# Antibody replacements against aspartate 1-decarboxylase

The target is aspartate 1-decarboxylase, the enzyme that converts aspartate to β-alanine for pantothenate synthesis.

Target sequence: MQCTMLKAKLHQARVTHAELEYEGSCAIDGDLMDMAGILEYEQIQIYNIDNGERFETYAIRGEAGSKIISVNGAAAHKAQPGDRVIICAYANYTSAELINFKPSLIYMAEGNEVKGTSNAIPVQVA

Starting antibody Fv: VH: EVQLVQSGAEVKKPGSSVKVSCKASGGTFSEYAISWVRQAPGQGLEWMGVINLSLGRLDYAQKFQGRVTITADESTSTAYMELSSLRSEDTAVYYCARAQDYITWSALGYWGQGTLVTVSS VL: NFMLTQPHSVSESPGKTVTISCTRSSGEIKFFSVQWYQQRPGSAPTTVIYRNKNRPSGVPDRFSGSIDSSSNSASLTISGLKTEDEADYYCQSHGYAIWYIVFGGGTKLTVL

Structure prediction before any mutation:
Amino acid sequence: MQCTMLKAKLHQARVTHAELEYEGSCAIDGDLMDMAGILEYEQIQIYNIDNGERFETYAIRGEAGSKIISVNGAAAHKAQPGDRVIICAYANYTSAELINFKPSLIYMAEGNEVKGTSNAIPVQVA
Amino acid sequence: EVQLVQSGAEVKKPGSSVKVSCKASGGTFSEYAISWVRQAPGQGLEWMGVINLSLGRLDYAQKFQGRVTITADESTSTAYMELSSLRSEDTAVYYCARAQDYITWSALGYWGQGTLVTVSS
Amino acid sequence: NFMLTQPHSVSESPGKTVTISCTRSSGEIKFFSVQWYQQRPGSAPTTVIYRNKNRPSGVPDRFSGSIDSSSNSASLTISGLKTEDEADYYCQSHGYAIWYIVFGGGTKLTVL
């Protein structure tokens, strides 16, 4: 049996660029991709907190340390600079792989700085 | 100041295992990636794997997959590297290294003093 | 997979400037951080440059790093060369995943 699990997320990253004329993709600062374990050309899902849009694309490496999040191509209609997004990568795991499974959770602050990391989401209370 | 102190030199027989420790001080342990790198006599540096407790990450170089086990104990701020089925070509100095900062894992900013492991019959 | 190619050795006189090259065989070097490590005989490596051009605290400003996209290479430049700079120097970068870290073969710097 295989399950699709959240491999990693960048929580509340800020879109820095929306480039309609670029080939469809999402360019992400290479350091952030490395922290998340997201490979170039890996499928990602993007959830826009500010407008409610959800879409999928693939990641490409942006210059390391640039803090870029660029939504390119047709997806640029679904996000604009300044929007908060959740960027998720999912992967398929076998039952054996799930025994020690933990997601990589990266929490973003202003300017796409990293404010914290975790491998579990605690019970949330309002 | 960040410091990494490794366990002492070891002499091992072929087919046995070695476990090297790396105790970190001077910073938060679990938020930083710890890599293991080895250097055979007269040779260059070779990356073996990495652990990051906060992100739940554990990755091995393909060459060592199946023979290397990297673990860490947050309560003692100590990382461990165990290499099994030792061969004479595993004779090397083994280094632990902490990432430069918690974002830049590819940059090995702080190095342990090294642990010589000699594999001989 | 990729390789980082360094010259086997370089030499220069005290007070002069030396440049050590590091050429990446595939993938554009600007998309992957390049680090430089100094290793004196019998000692652990120390980091002199990270993320292409940044110096860790305590590294003199006579050490500088750069990249050149047109030749797909990185360079470590040491100006005002001192006898204490005599060491092995390794460049290091990575592939599309962090677990694919690669070191160059190393360059022996001799200060004559």

The site on the target includes a helix carrying D31, D34 and M35, followed by a loop with L39 and E40. It also takes in the stretch from R61 to K67, the strand residues S104, V114 and T117, and the loop residue N119.

Binder residues carry H: for the heavy chain or L: for the light chain, and residues without a prefix belong to the target. Numbering is sequential along each chain. All structures and binding effects here are computed, and experiments would be needed to confirm them.

## Step 1: Y to M at position H:102 and W to Y at position H:105

In CDR-H3, H:Y102 rests against target V114 and hydrogen-bonds to its backbone, while H:W105 grazes M35. The pair of replacements is predicted to be neutral, so the starting design remains the running best.

H:M102 only brushes M35 and V114, H:Y105 has no persistent contact, and the salt bridge from L:R51 to D31 disappears. These losses do not explain the unchanged prediction.

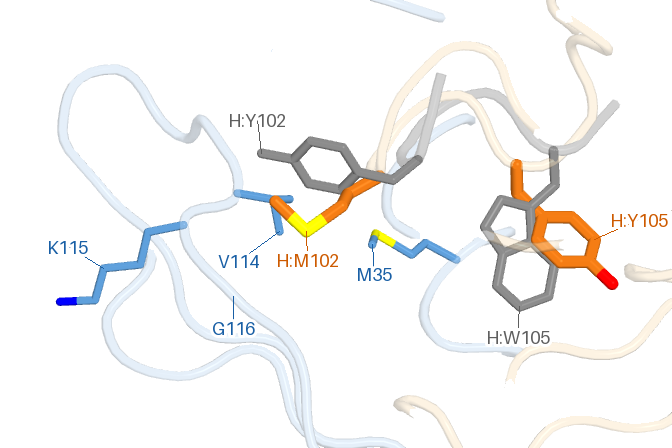
H:102 Y to M and H:105 W to Y near target M35, V114, K115 and G116, with old side chains gray, new ones orange and target residues blue. Here and below, any dashes link polar atoms that lie close in one sampled model; the discussion ignores those that don't recur across predictions.

## Step 2: R to K at position H:57

H:R57, in CDR-H2, hydrogen-bonds to the backbone of target D34 and M35. With lysine, the design is predicted to bind far worse, and arginine stays.

The variant has no reliable bound arrangement. Lysine keeps the positive charge, which suggests that the helix backbone needs the longer reach and multiple hydrogen-bond donors of arginine.

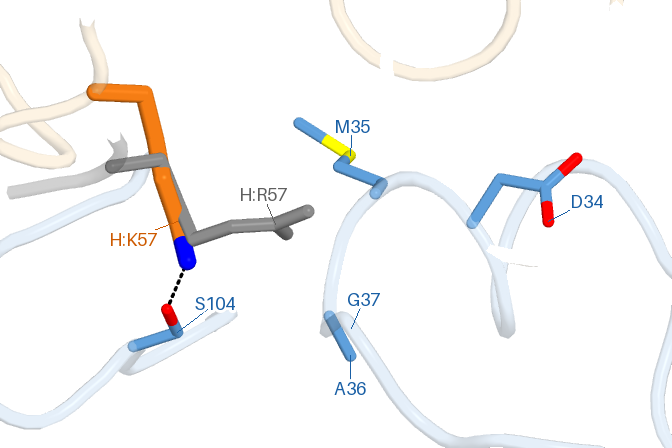
H:57 R to K, with target D34, M35, A36, G37 and S104.

## Step 3: G to R at position L:95

L:G95, in CDR-L3, makes marginal contact with target R61. The predicted effect is negative, and glycine is retained.

The arginine cannot be placed with confidence. A long cationic side chain might crowd or repel R61, or the loop might need a backbone shape that glycine allows.

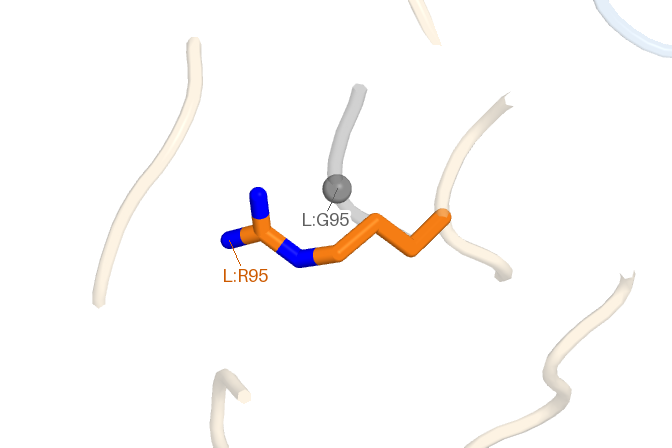
L:95 G to R, with no target residue near enough to be drawn.

## Step 4: Y to I at position H:102

This time H:Y102, which contacts target V114 and bonds to its backbone, changes alone. The replacement is predicted to improve binding and enters the running best.

H:I102 lacks the hydrogen bond and touches M35 and V114 only lightly, while L:W99 gains contact with D34. A compact aliphatic residue may suit this nonpolar patch and let neighboring loops settle, though its own contacts do not account for the gain.

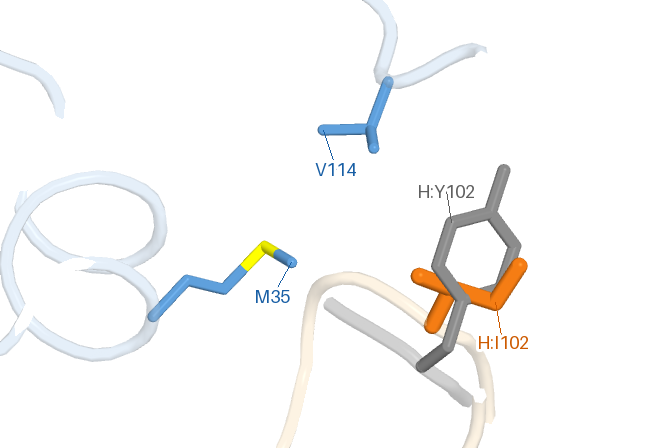
H:102 Y to I, with target M35 and V114.

## Step 5: S to L at position H:54

H:S54, in CDR-H2, hydrogen-bonds to both the side chain and backbone of target T117, and its own backbone bonds to N119. Predicted affinity falls sharply, so serine stays.

No dependable pose emerges. Leucine removes the hydroxyl and adds nonpolar bulk where the two backbones meet, which may disrupt the pairing with N119.

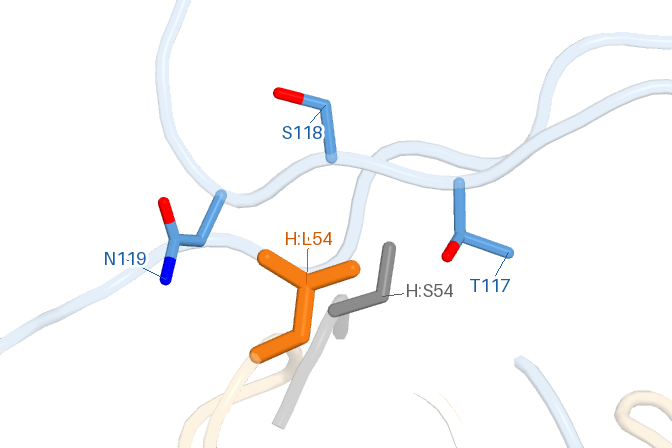
H:54 S to L, with target T117, S118 and N119.

## Step 6: F to T at position L:31 and Y to D at position L:96

L:F31, in CDR-L1, lies along target R61, G62 and E63, with a backbone hydrogen bond to R61. L:Y96, in CDR-L3, leans on E40 and R61. Together the replacements are predicted to be deleterious, and the running best is unchanged.

L:T31 keeps the R61 contacts but leaves G62 and E63. L:D96 still touches R61 but puts a negative charge near E40. Repulsion is a plausible cause, although this step does not separate the two replacements.

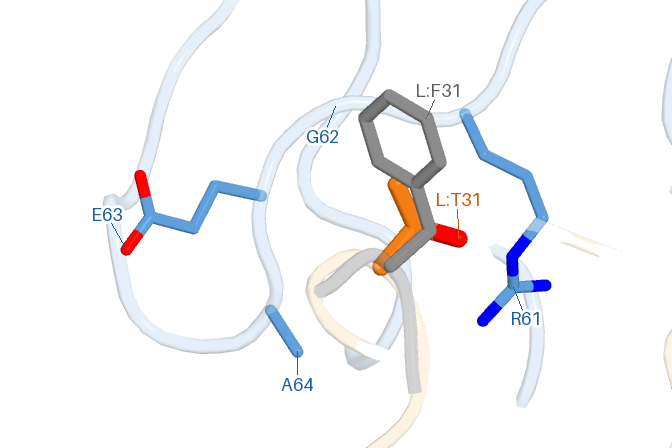
L:31 F to T, with target R61, G62, E63 and A64.

## Step 7: R to Y at position H:57 and F to T at position L:31

H:R57 bonds to the backbone of target D34 and M35, and L:F31 covers R61 through E63. This combination is predicted to bind much worse and is set aside.

Neither new residue has a trustworthy modelled position. The resemblance to step 2 points toward the loss of arginine, but a contribution from L:T31 cannot be excluded.

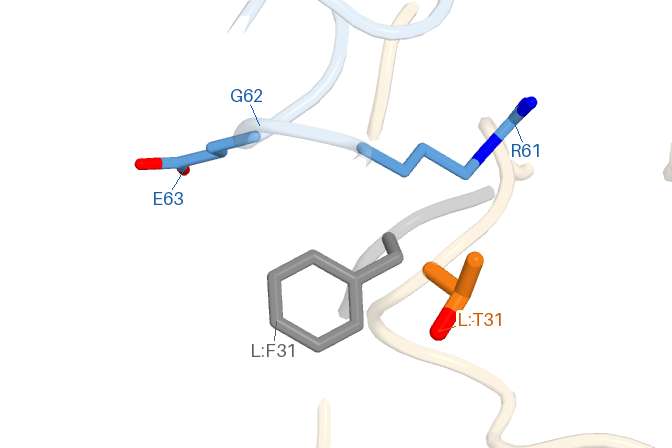
L:31 F to T, with target R61, G62 and E63.

## Step 8: F to T at position L:31 and H to L at position L:94

L:F31 sits against target R61 through E63, while L:H94, in CDR-L3, hydrogen-bonds to D34 and R61. Predicted affinity rises, and both replacements join H:I102 in the running best.

L:T31 keeps the backbone bond to R61, adds a side-chain bond to it, and contacts R61 and G62. L:L94 gives up the histidine's hydrogen bonds and rests against D34. New hydrogen bonds also link H:W105 to the D34 backbone, the L:K30 backbone to that of A64, and L:S33 to D31. Meanwhile H:W105 loses its packing with M35, as does L:W99 with D34.

The spread of changes suggests that the loops reseat around the helix. The credit belongs to the pair, since neither replacement is made alone.

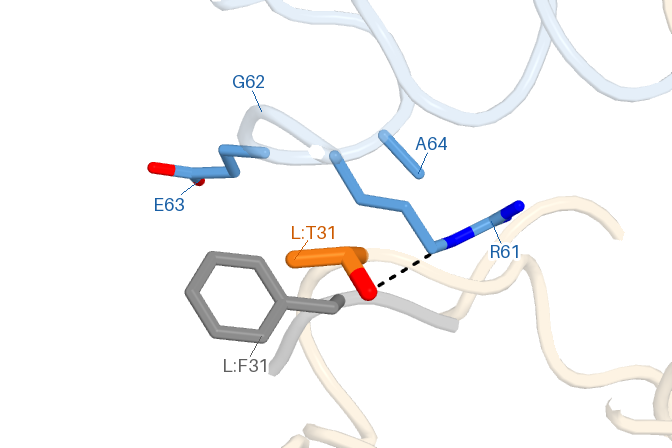
L:31 F to T, shown beside target R61, G62, E63 and A64.

## Step 9: T to K at position L:31 and I to V at position L:98

L:T31 hydrogen-bonds to target R61 and touches G62, and L:I98, in CDR-L3, contacts G37 and L39. The replacements are predicted to impair binding, and neither is kept.

L:K31 forms a salt bridge with E40 but loses the side-chain bond to R61 and the G62 contact. L:V98 retains G37 and L39 and adds D34, while H:I103 loses M35. The new salt bridge apparently fails to offset the losses, for which either replacement could be responsible.

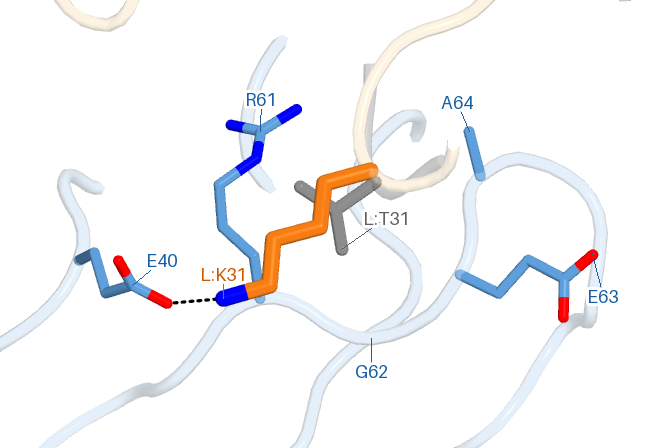
L:31 T to K, with target E40, R61, G62, E63 and A64.

## Step 10: S to D at position H:54

H:S54 bonds to target T117 through its hydroxyl and to N119 through its backbone. Predicted affinity is about the same, and the running best keeps serine.

H:D54 loses the T117 bonds but preserves those to N119. Read alongside step 5, this suggests that the backbone pairing matters more than the hydroxyl, and that a short polar side chain is compatible with it.

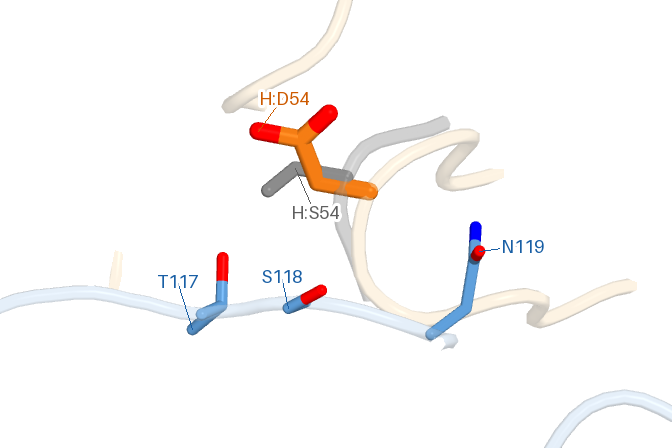
H:54 S to D, with target T117, S118 and N119.

## Step 11: T to W at position L:31

L:T31 contacts target R61 and G62, bonding to R61 through both side chain and backbone. The predicted effect of tryptophan is strongly negative, so threonine stays.

L:W31 spreads across R61, G62 and E63, much as phenylalanine does, and H:I103 gains contact with target L32. However, the side-chain bond to R61 is gone, along with the bonds from H:W105 to D34 and from L:K30 to A64. The large ring probably displaces the loops from the arrangement of step 8.

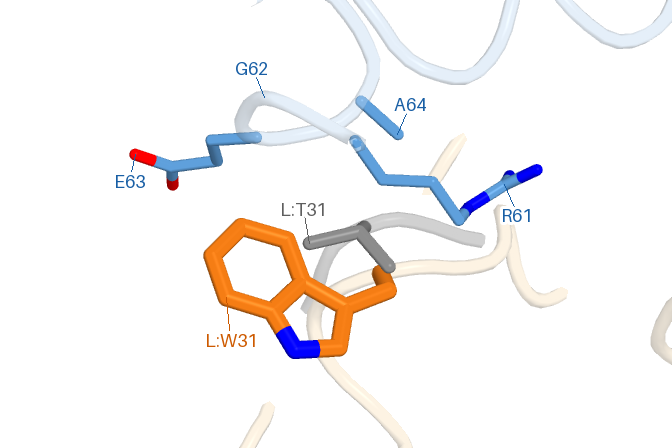
L:31 T to W, with target R61, G62, E63 and A64.

## Step 12: T to V at position H:104

H:T104, in CDR-H3, only skims target D31. Valine is predicted to be beneficial and is carried into the running best.

H:V104 now sits firmly against D31. Valine has nearly the shape of threonine, with a methyl in place of the hydroxyl. It may pack more readily because it avoids burying a polar group that has no hydrogen-bond partner on the target.

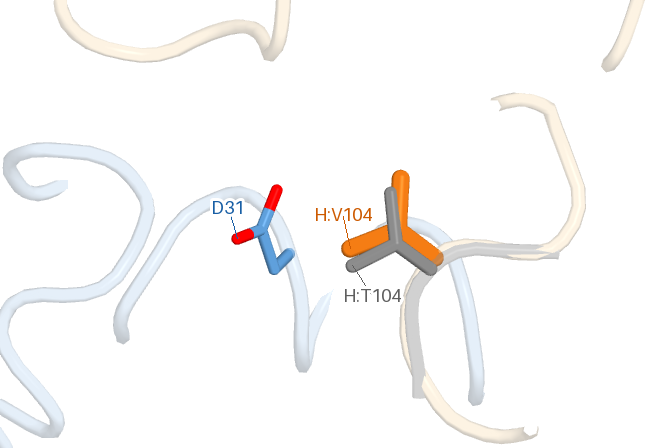
H:104 T to V, with target D31.

## Step 13: K to R at position L:30

L:K30, in CDR-L1, shares a backbone-to-backbone hydrogen bond with target A64. The replacement is predicted to be neutral, and lysine remains.

L:R30 makes the same bond. A main-chain contact is probably indifferent to the exchange of one long cationic side chain for another.

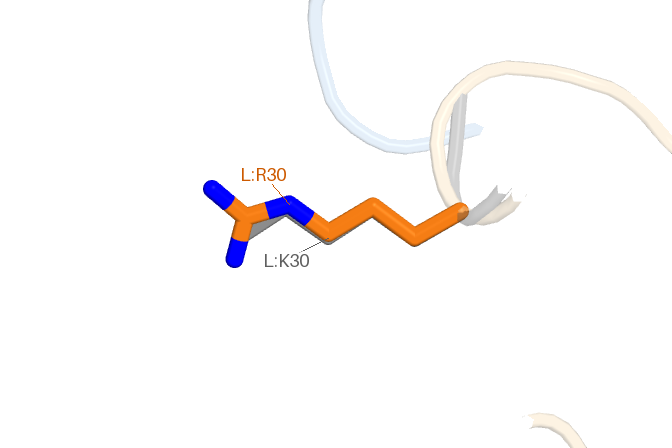
L:30 K to R, with no target residue close enough to appear.

## Step 14: T to N at position L:31 and A to G at position L:97

L:T31 engages target R61 and G62, while L:A97, in CDR-L3, lightly touches L39. The variant is predicted to bind worse and is not carried forward.

L:N31 keeps its backbone bond and packing with R61 but loses the side-chain bond and the G62 contact. L:G97 brushes D34, G37, I38 and L39, and L:W99 gains packing with M35 and a bond to its backbone. As in step 11, the bonds from H:W105 to D34 and from L:K30 to A64 vanish. That shared pattern hints at the loss of threonine, though glycine may also loosen CDR-L3.

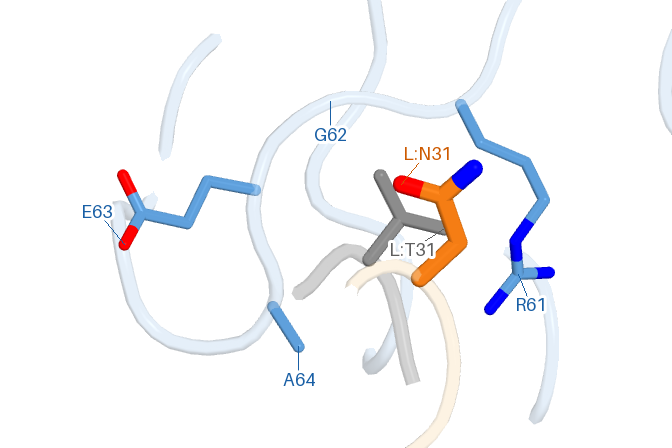
L:31 T to N, with target R61, G62, E63 and A64.

## The overall best design

The design from step 12 ranks highest. It carries Y to I at position H:102, T to V at position H:104, F to T at position L:31 and H to L at position L:94. It is predicted to bind far better than the start, and its interface is modelled with confidence.

Final sequence: VH: EVQLVQSGAEVKKPGSSVKVSCKASGGTFSEYAISWVRQAPGQGLEWMGVINLSLGRLDYAQKFQGRVTITADESTSTAYMELSSLRSEDTAVYYCARAQDIIVWSALGYWGQGTLVTVSS VL: NFMLTQPHSVSESPGKTVTISCTRSSGEIKTFSVQWYQQRPGSAPTTVIYRNKNRPSGVPDRFSGSIDSSSNSASLTISGLKTEDEADYYCQSLGYAIWYIVFGGGTKLTVL

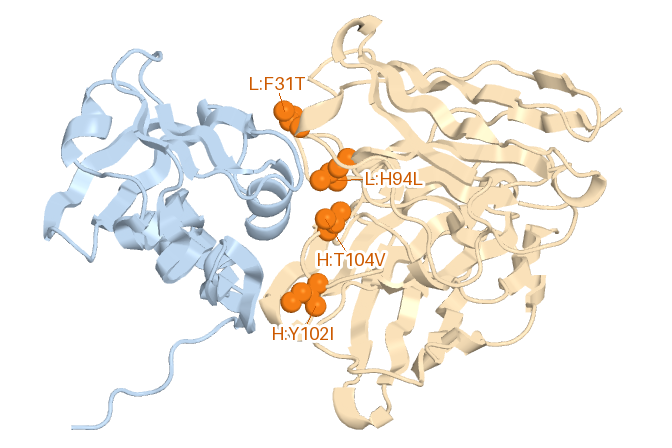
The whole final complex, with the target pale blue, the binder pale orange and the side chains that differ from the start as orange spheres.

## What this target wants from a binder

In CDR-H3, the predictions favor branched aliphatic side chains: H:I102 on target V114, H:I103 across D31, M35 and V114, and H:V104 on D31. Polar contacts from H:W105, L:S33 and L:R51 also hold the target helix.

In CDR-H2, they favor arginine at H:57 to reach the helix backbone, and a short polar residue, serine or aspartate, at H:54 beside N119. Between them, H:L55 lies against M35, S104 and T117.

In the light chain, they favor threonine at L:31, bonded to R61, together with leucine at L:94 against D34. L:30 meets A64 through its backbone and accepts lysine or arginine.

The predictions argue most strongly against lysine at H:57, leucine at H:54 and tryptophan at L:31, and also against arginine at L:95. Tyrosine at H:57, lysine or asparagine at L:31, and an acid at L:96 near E40 look unfavorable too, though that evidence comes only from paired replacements. Overall, the predictions favor preserving the hydrogen bonds to the target backbone at M35, D34, A64 and N119 over adding bulk or charge.